Mutations in a minibinder designed against Thalassomonas cytochrome c

The target is cytochrome c from Thalassomonas.

Target sequence: MNKWLLFVLTAIALPGYCHAEQPETEQRQQLFQQIEGNTERLEDIIDQQDWQQVSTMALKLEQDVILLKKLFPQSSKGEWRSKEKIWHDWENFEHKLTLWSISFKRIATTSQSKNHRQVIKAFDSATLSCRACHMQYRSLW

Starting binder sequence: SEFTPIEDLLVILTELEENAEDDDDDDEPTEEDMEAAREMPNAAEAGDPMAELAKRVKAMSPKARQVLINKLVRKVQ

Predicted starting complex, target first:
Amino acid sequence: MNKWLLFVLTAIALPGYCHAEQPETEQRQQLFQQIEGNTERLEDIIDQQDWQQVSTMALKLEQDVILLKKLFPQSSKGEWRSKEKIWHDWENFEHKLTLWSISFKRIATTSQSKNHRQVIKAFDSATLSCRACHMQYRSLW
Amino acid sequence: SEFTPIEDLLVILTELEENAEDDDDDDEPTEEDMEAAREMPNAAEAGDPMAELAKRVKAMSPKARQVLINKLVRKVQ
Repeated sequence: MNKWLLFVLTAIALPGYCHAEQPETEQRQQLFQQIEGNTERLEDIIDQQDWQQVSTMALKLEQDVILLKKLFPQSSKGEWRSKEKIWHDWENFEHKLTLWSISFKRIATTSQSKNHRQVIKAFDSATLSCRACHMQYRSLW
Repeated sequence: SEFTPIEDLLVILTELEENAEDDDDDDEPTEEDMEAAREMPNAAEAGDPMAELAKRVKAMSPKARQVLINKLVRKVQ
């Protein structure tokens, strides 16, 4: 029996692990880490004044935050199991995620001016939006 | 790609929220605040100067600004 064929059959026999749906919490945490990493890359791209790449990365980050919003459980938004005020404020949290996505869109739009100071200001606003939402709603992450 | 007047107003409102301390104030929005919250999206879409809209939102109570944010976000979604 060929060792190479056994590895192929083993890989095929585990498609459930490769295609297993991750819990939405784990998917959210992974996407958030991707957003944080790309935000750091965006800061470097801004410092290099590569305005086309600033726009491209900022628009990607906007879409990633929109996707992140969809990964929070929709069926549990009104469910009450504990004293957690956060589930009562779910609409406000969803709105803050939308505002965060808009802050990245503003970076992309602002980069069209090729004004480094204005782009840095828009970038700082986007990082403040991330930090404020994460700190206020920490238990949802 | 392009920012609408609604999105511009949202950015102003979120910057005010980012700079705000925790609001222990129990102030309910006045009827005038609620009327402003109803009319402000129309004023932005009508092309009113954003500097004037910024002054008007800064004068609103924190609760009225939150009502306005919610209205504007619904228009964007």

All structures and changes in binding described here are computational predictions, not experimental observations.

The first mutant carries Glu2Ser/Glu18Gly/Val76Pro, and its predicted binding is reduced. The original binder residues only graze the target: Glu2 at Lys105, Glu18 at Ser125, Leu128 and Ser129, and Val76 at Ile102. The mutant cannot be placed reliably on the target. Glycine and proline tend to disrupt helices, so helix 1 or helix 4 may suffer, but no mutation can be singled out. The starting design remains the current lead.

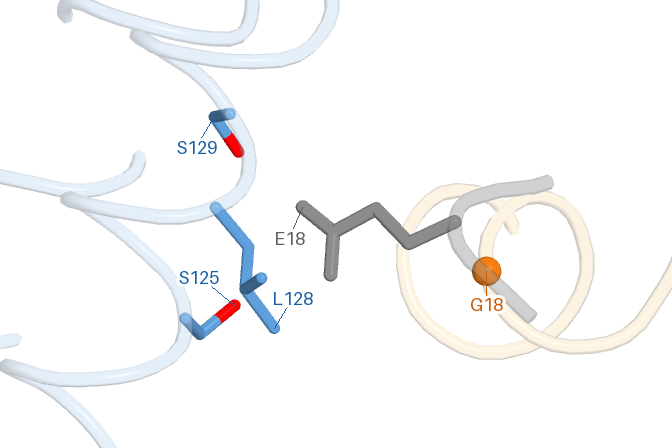
Glu18Gly overlaid on the earlier pose near target Ser125, Leu128 and Ser129, with the old side chain in gray, the new in orange and target residues in blue. Throughout, dashed lines are the polar contacts of just the one model drawn; some don't hold up in repeat predictions, and the text doesn't count them.

Pro41Val is predicted to weaken binding. Pro41, in the binder's helix 2, has no stable contact with the target, and the mutant's pose is uncertain. The contacts do not explain the loss, which might arise within the binder's own fold.

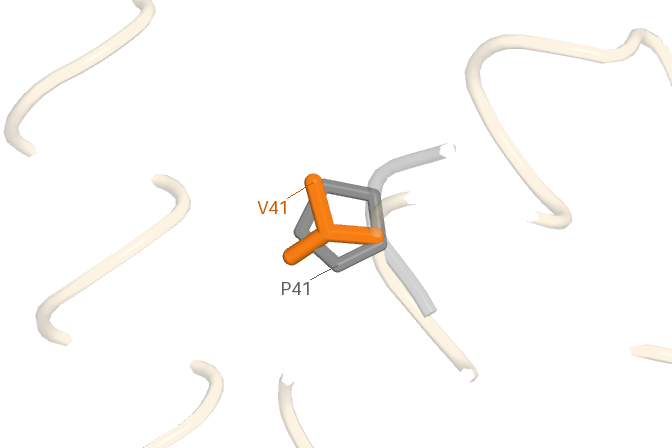
Pro41Val overlaid on the earlier pose, with no target residue close enough to be drawn.

Phe3Ala/Val11Ala/Ile69Arg comes out behind in the prediction. Binder Phe3 rests against target Ile102, Lys105 and Arg106, Val11 meets Arg106, and Ile69 brushes Leu99. The alanines remove nonpolar bulk and the arginine puts a charge near a leucine. Any of these could contribute, and no dependable pose emerges to distinguish them.

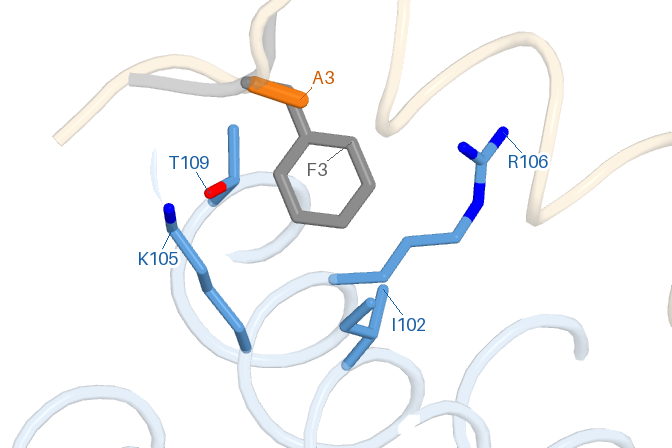
Phe3Ala overlaid on the earlier pose beside target Ile102, Lys105, Arg106 and Thr109.

With Gln66Tyr, predicted binding is weaker. Gln66 lies in the binder's helix 4 and makes no lasting target contact. The aromatic replacement leaves the binding mode uncertain, so the contacts offer no explanation.

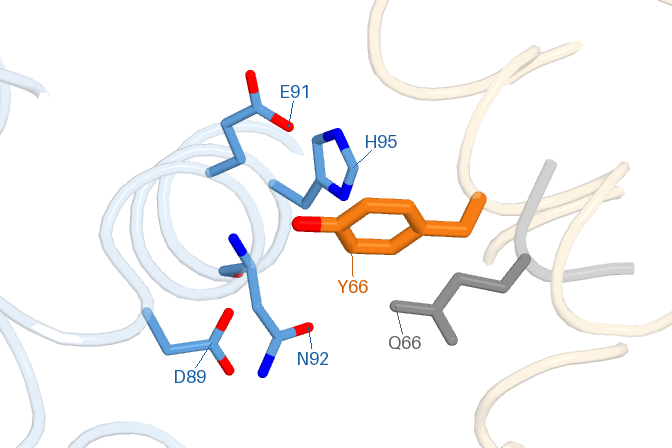
Gln66Tyr with target Asp89, Glu91, Asn92 and His95.

Ser1Gln/Gln66Asn/Val73Arg is predicted to destabilize the complex. Binder Ser1 only skims target Lys105 and Thr109, and Gln66 has no persistent partner, but Val73 sits against His95, Thr98 and Leu99. A long, charged arginine plausibly fits this site less well than a compact valine, although the pose is unresolved and the other mutations may contribute.

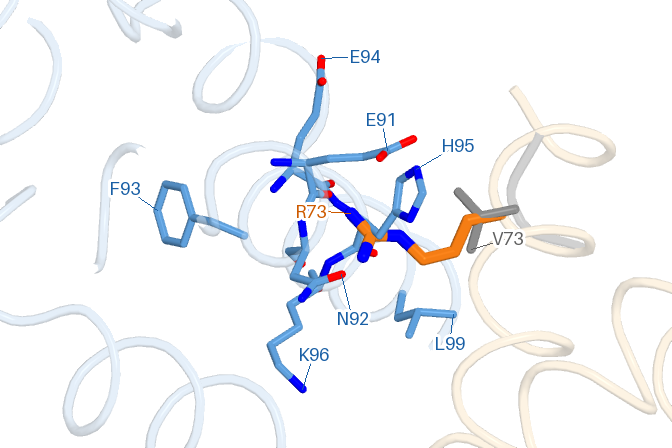
Val73Arg overlaid on the earlier pose near target residues including Glu94, His95, Lys96 and Leu99.

For Gln66Leu, predicted binding is reduced. The glutamine has no regular target contact to lose, and the mutant has no well-defined pose. As with tyrosine, a more hydrophobic side chain appears to bring no benefit here.

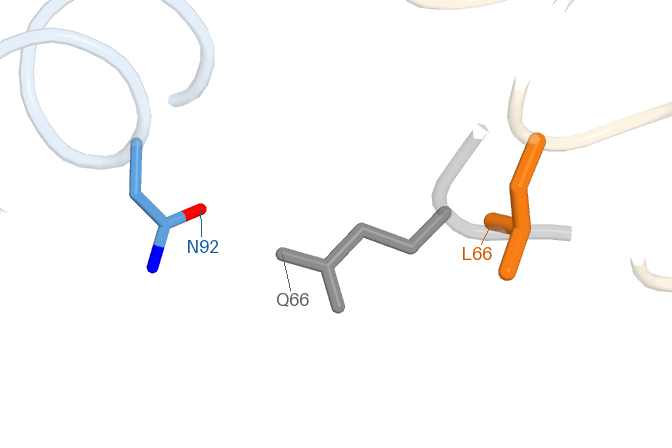
Gln66Leu with target Asn92.

Asn70Asp is predicted to weaken binding. Asn70, in the binder's helix 4, lies against target His95 and forms a hydrogen bond with it. Aspartate keeps the shape but loses the amide's hydrogen-bond donor and adds a negative charge near target Glu91. Either could matter, though the mutant's placement is too uncertain to say.

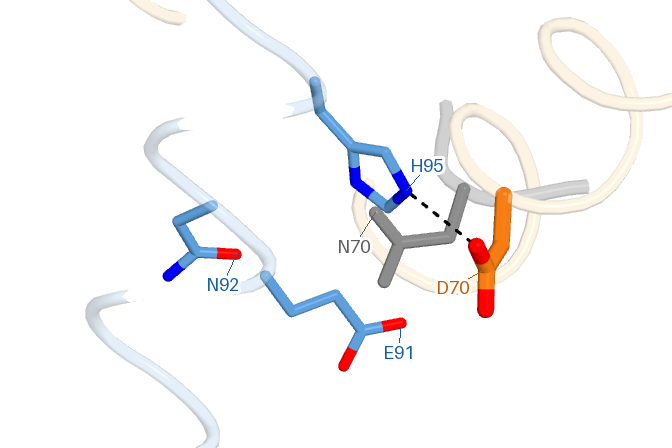
Asn70Asp with target Glu91, Asn92 and His95.

Phe3Asn comes out behind in the prediction, and no convincing pose is found. In the binder's N-terminal loop, Phe3 covers target Ile102, Lys105 and Arg106. Lysine and arginine have long hydrocarbon stems that, with isoleucine, can form a nonpolar surface, which a short, polar asparagine probably covers poorly.

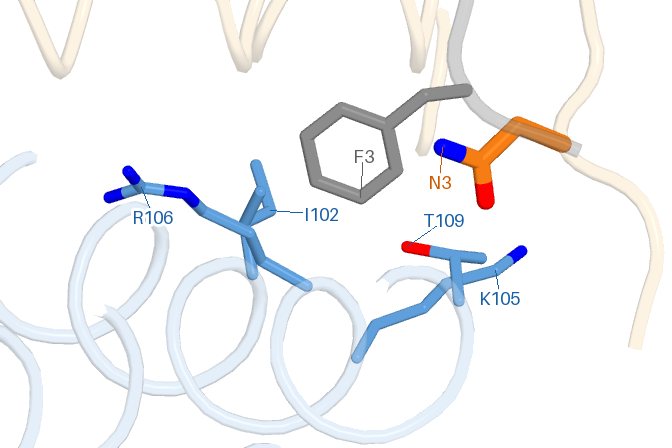
Phe3Asn with target Ile102, Lys105, Arg106 and Thr109.

With Gln66Glu, predicted binding is improved. Neither side chain holds a steady contact with the target, so direct interactions do not account for the gain. Since tyrosine and leucine both fare worse, the negative charge may matter, perhaps through longer-range electrostatics or an effect on the binder's helix 4. This mutant becomes the current lead.

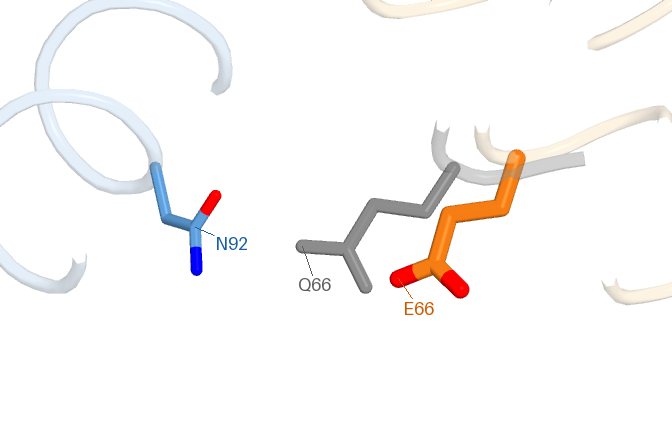
Gln66Glu with target Asn92.

Phe3Met/Val11Met/Arg74Glu is predicted to strengthen binding. Binder Met3 keeps the phenylalanine's contacts with target Ile102, Lys105 and Arg106 and also reaches Thr109. Met11, in helix 1, touches Ile102 and Ser103 as well as Arg106, and binder Glu7 now packs against Ile102 and Lys105. Flexible, nonpolar methionines may mold well to this patch.

In helix 4, Arg74Glu trades a salt bridge to target Glu91 for a potentially repulsive pairing with it, while keeping contact with His95 and adding a hydrogen bond to that residue. The gain cannot be assigned to any one mutation, and all three pass into the current lead.

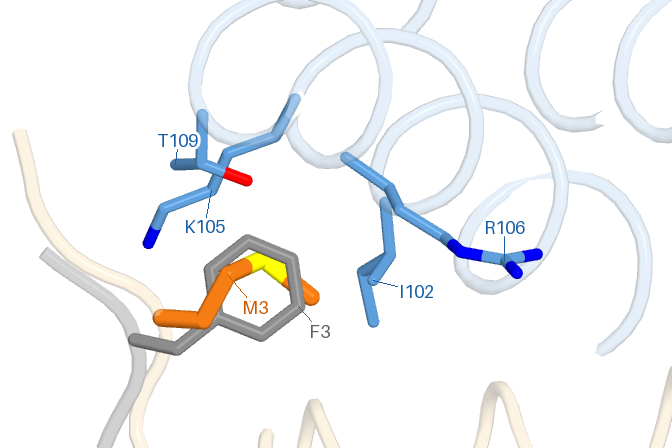
Phe3Met with target Ile102, Lys105, Arg106 and Thr109.

Glu7Tyr is predicted to destabilize the complex greatly. Glu7, in the binder's helix 1, forms a salt bridge with target Lys105 and leans on both Lys105 and Ile102. The mutant has no reliable pose. Tyrosine cannot supply the charge, and its ring may also be too bulky.

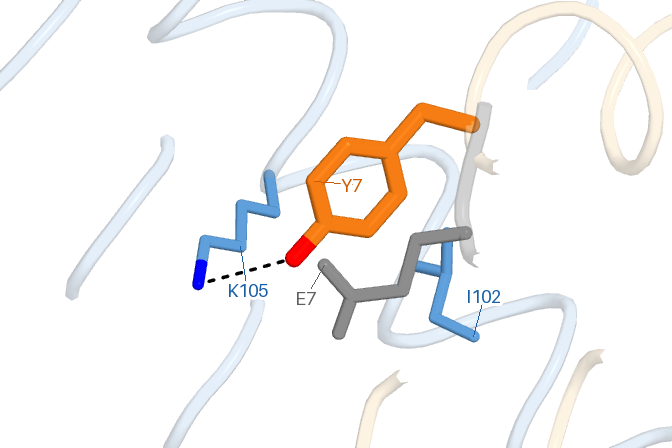
Glu7Tyr with target Ile102 and Lys105.

Met3Phe/Glu7Ser/Glu18Asp falls far behind in the prediction and cannot be positioned with confidence. It replaces binder Met3, which spans target Ile102 to Thr109, removes the Glu7 charge that pairs with Lys105, and shortens Glu18, which in the current lead hydrogen-bonds to Ser125. The lost charge is a likely contributor, but the effects are not separable.

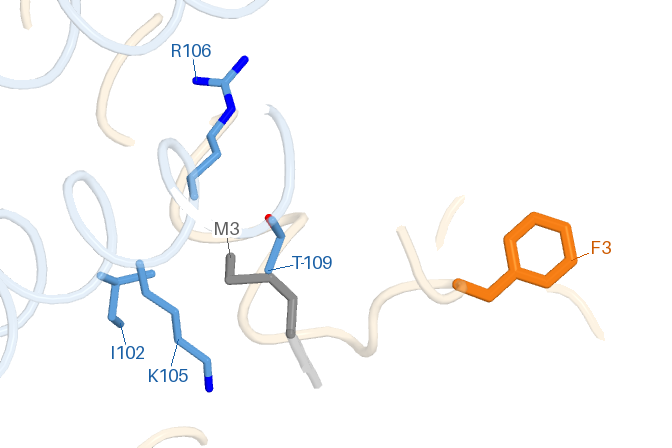
Met3Phe overlaid on the earlier pose beside target Ile102, Lys105, Arg106 and Thr109.

For Glu7Gln, predicted binding is much weaker, and the pose is uncertain. Glutamine is nearly the size of glutamate and could in principle pack similarly against target Ile102 and Lys105, but it cannot form the salt bridge. Every Glu7 replacement so far is neutral, which points to the charge as the important feature.

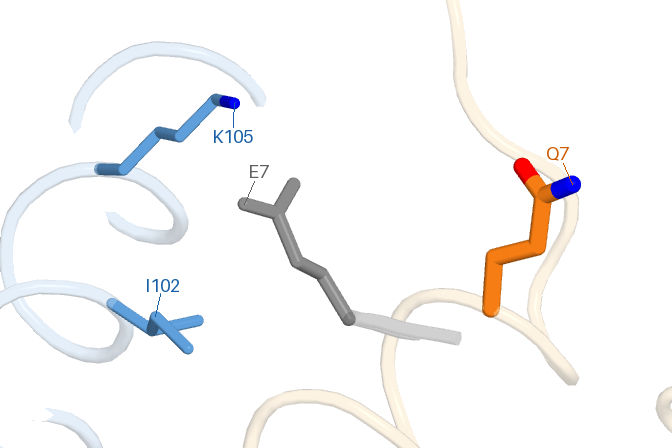
Glu7Gln overlaid on the earlier pose beside target Ile102 and Lys105.

With Ser1Ala/Glu2Ile/Met3Phe, predicted binding is sharply reduced. Binder Ser1 has only glancing contact with target Leu59, Lys105 and Thr109, Glu2 hydrogen-bonds to Lys105 through the backbone, and Met3 supplies the loop's packing. A backbone bond need not depend on the side chain, but these mutations could reshape the loop, and they remove a negative charge near Lys105. Without a trustworthy pose, the cause remains open.

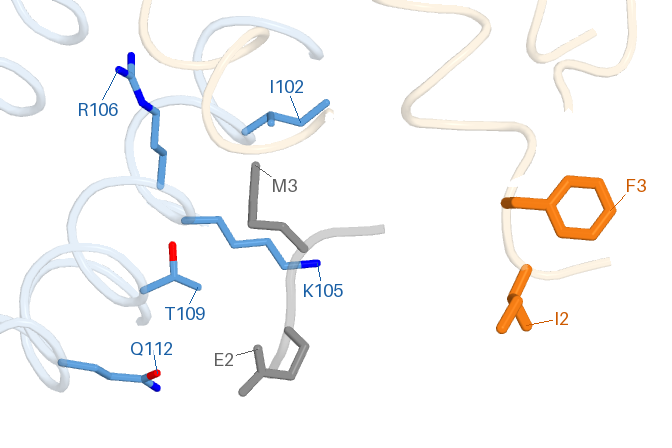
Met3Phe and Glu2Ile overlaid on the earlier pose beside target Ile102, Lys105, Arg106, Thr109 and Gln112.

Met3Gln/Pro41Met/Glu74Ala is predicted to weaken binding severely. Glutamine puts a polar group where binder Met3 covers the patch around target Arg106, and alanine cannot make the side-chain hydrogen bond that Glu74 can offer His95. Pro41 has no stable target contact, although its earlier replacement was also unfavorable. The binding mode is unresolved, and any of the three may be responsible.

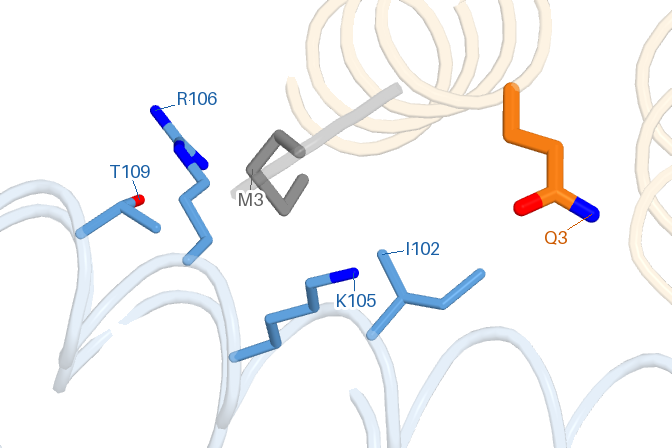
Met3Gln overlaid on the earlier pose beside target Ile102, Lys105, Arg106 and Thr109.

Glu15Ser comes out ahead in the prediction. Glu15, in the binder's helix 1, forms salt bridges with target Arg106 and Lys121, whereas serine keeps no consistent contact. Elsewhere, binder Gln77 gains packing against Thr98. The contacts do not readily explain the improvement, though exposed salt bridges can contribute little, and losing these may let the binder settle differently. This mutant becomes the current lead.

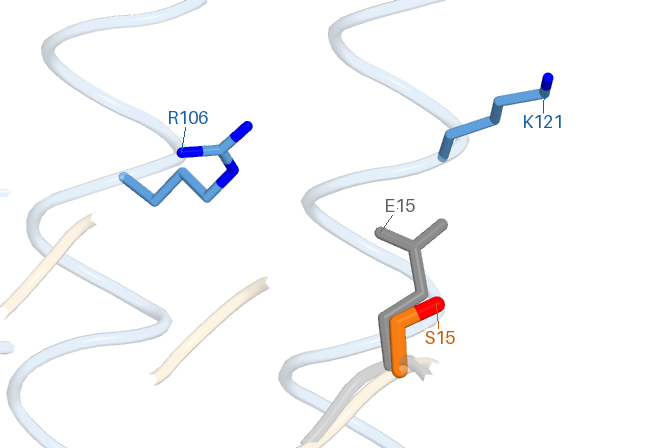
Glu15Ser with target Arg106 and Lys121.

The best design overall carries Phe3Met/Val11Met/Glu15Ser/Gln66Glu/Arg74Glu. Its predicted binding is much stronger than that of the starting design, and its interface is modelled with confidence.

Final binder sequence: SEMTPIEDLLMILTSLEENAEDDDDDDEPTEEDMEAAREMPNAAEAGDPMAELAKRVKAMSPKAREVLINKLVEKVQ

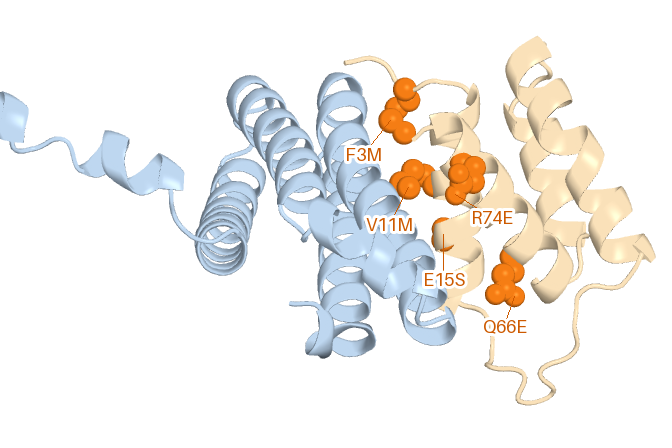
The final complex, with the target in pale blue, the binder in pale orange and side chains that differ from the start as orange spheres.

The predictions favor a binder that follows the target's helical face from Glu94 to Thr109. The clearest preference is for a negative charge at binder position 7, paired with target Lys105. Around it, long nonpolar side chains appear to suit positions 3 and 11: Met3 covers Lys105, Arg106 and Thr109, and Met11 covers Ile102, Ser103 and Arg106, although the methionines were introduced only together and with Arg74Glu. Binder Leu10, Thr14 and Val73 pack against target Leu99, with Val73 also meeting His95 and Thr98. Polar side chains complete the interface, with Asn70 and Glu74 hydrogen-bonding to target His95, Gln77 to Thr98 and Glu18 to Ser125.

Glutamate is favored at binder position 66 and serine at 15, though neither holds a steady target contact, and the latter shows that not every salt bridge is worth keeping. The predictions argue against neutral residues at 7, a short polar residue at 3, aspartate at 70, bulky hydrophobic residues at 66 and replacement of Pro41. Arginine at 69 or 73 and helix-breaking residues at 18 or 76 also look unfavorable, but only on evidence from combined mutations.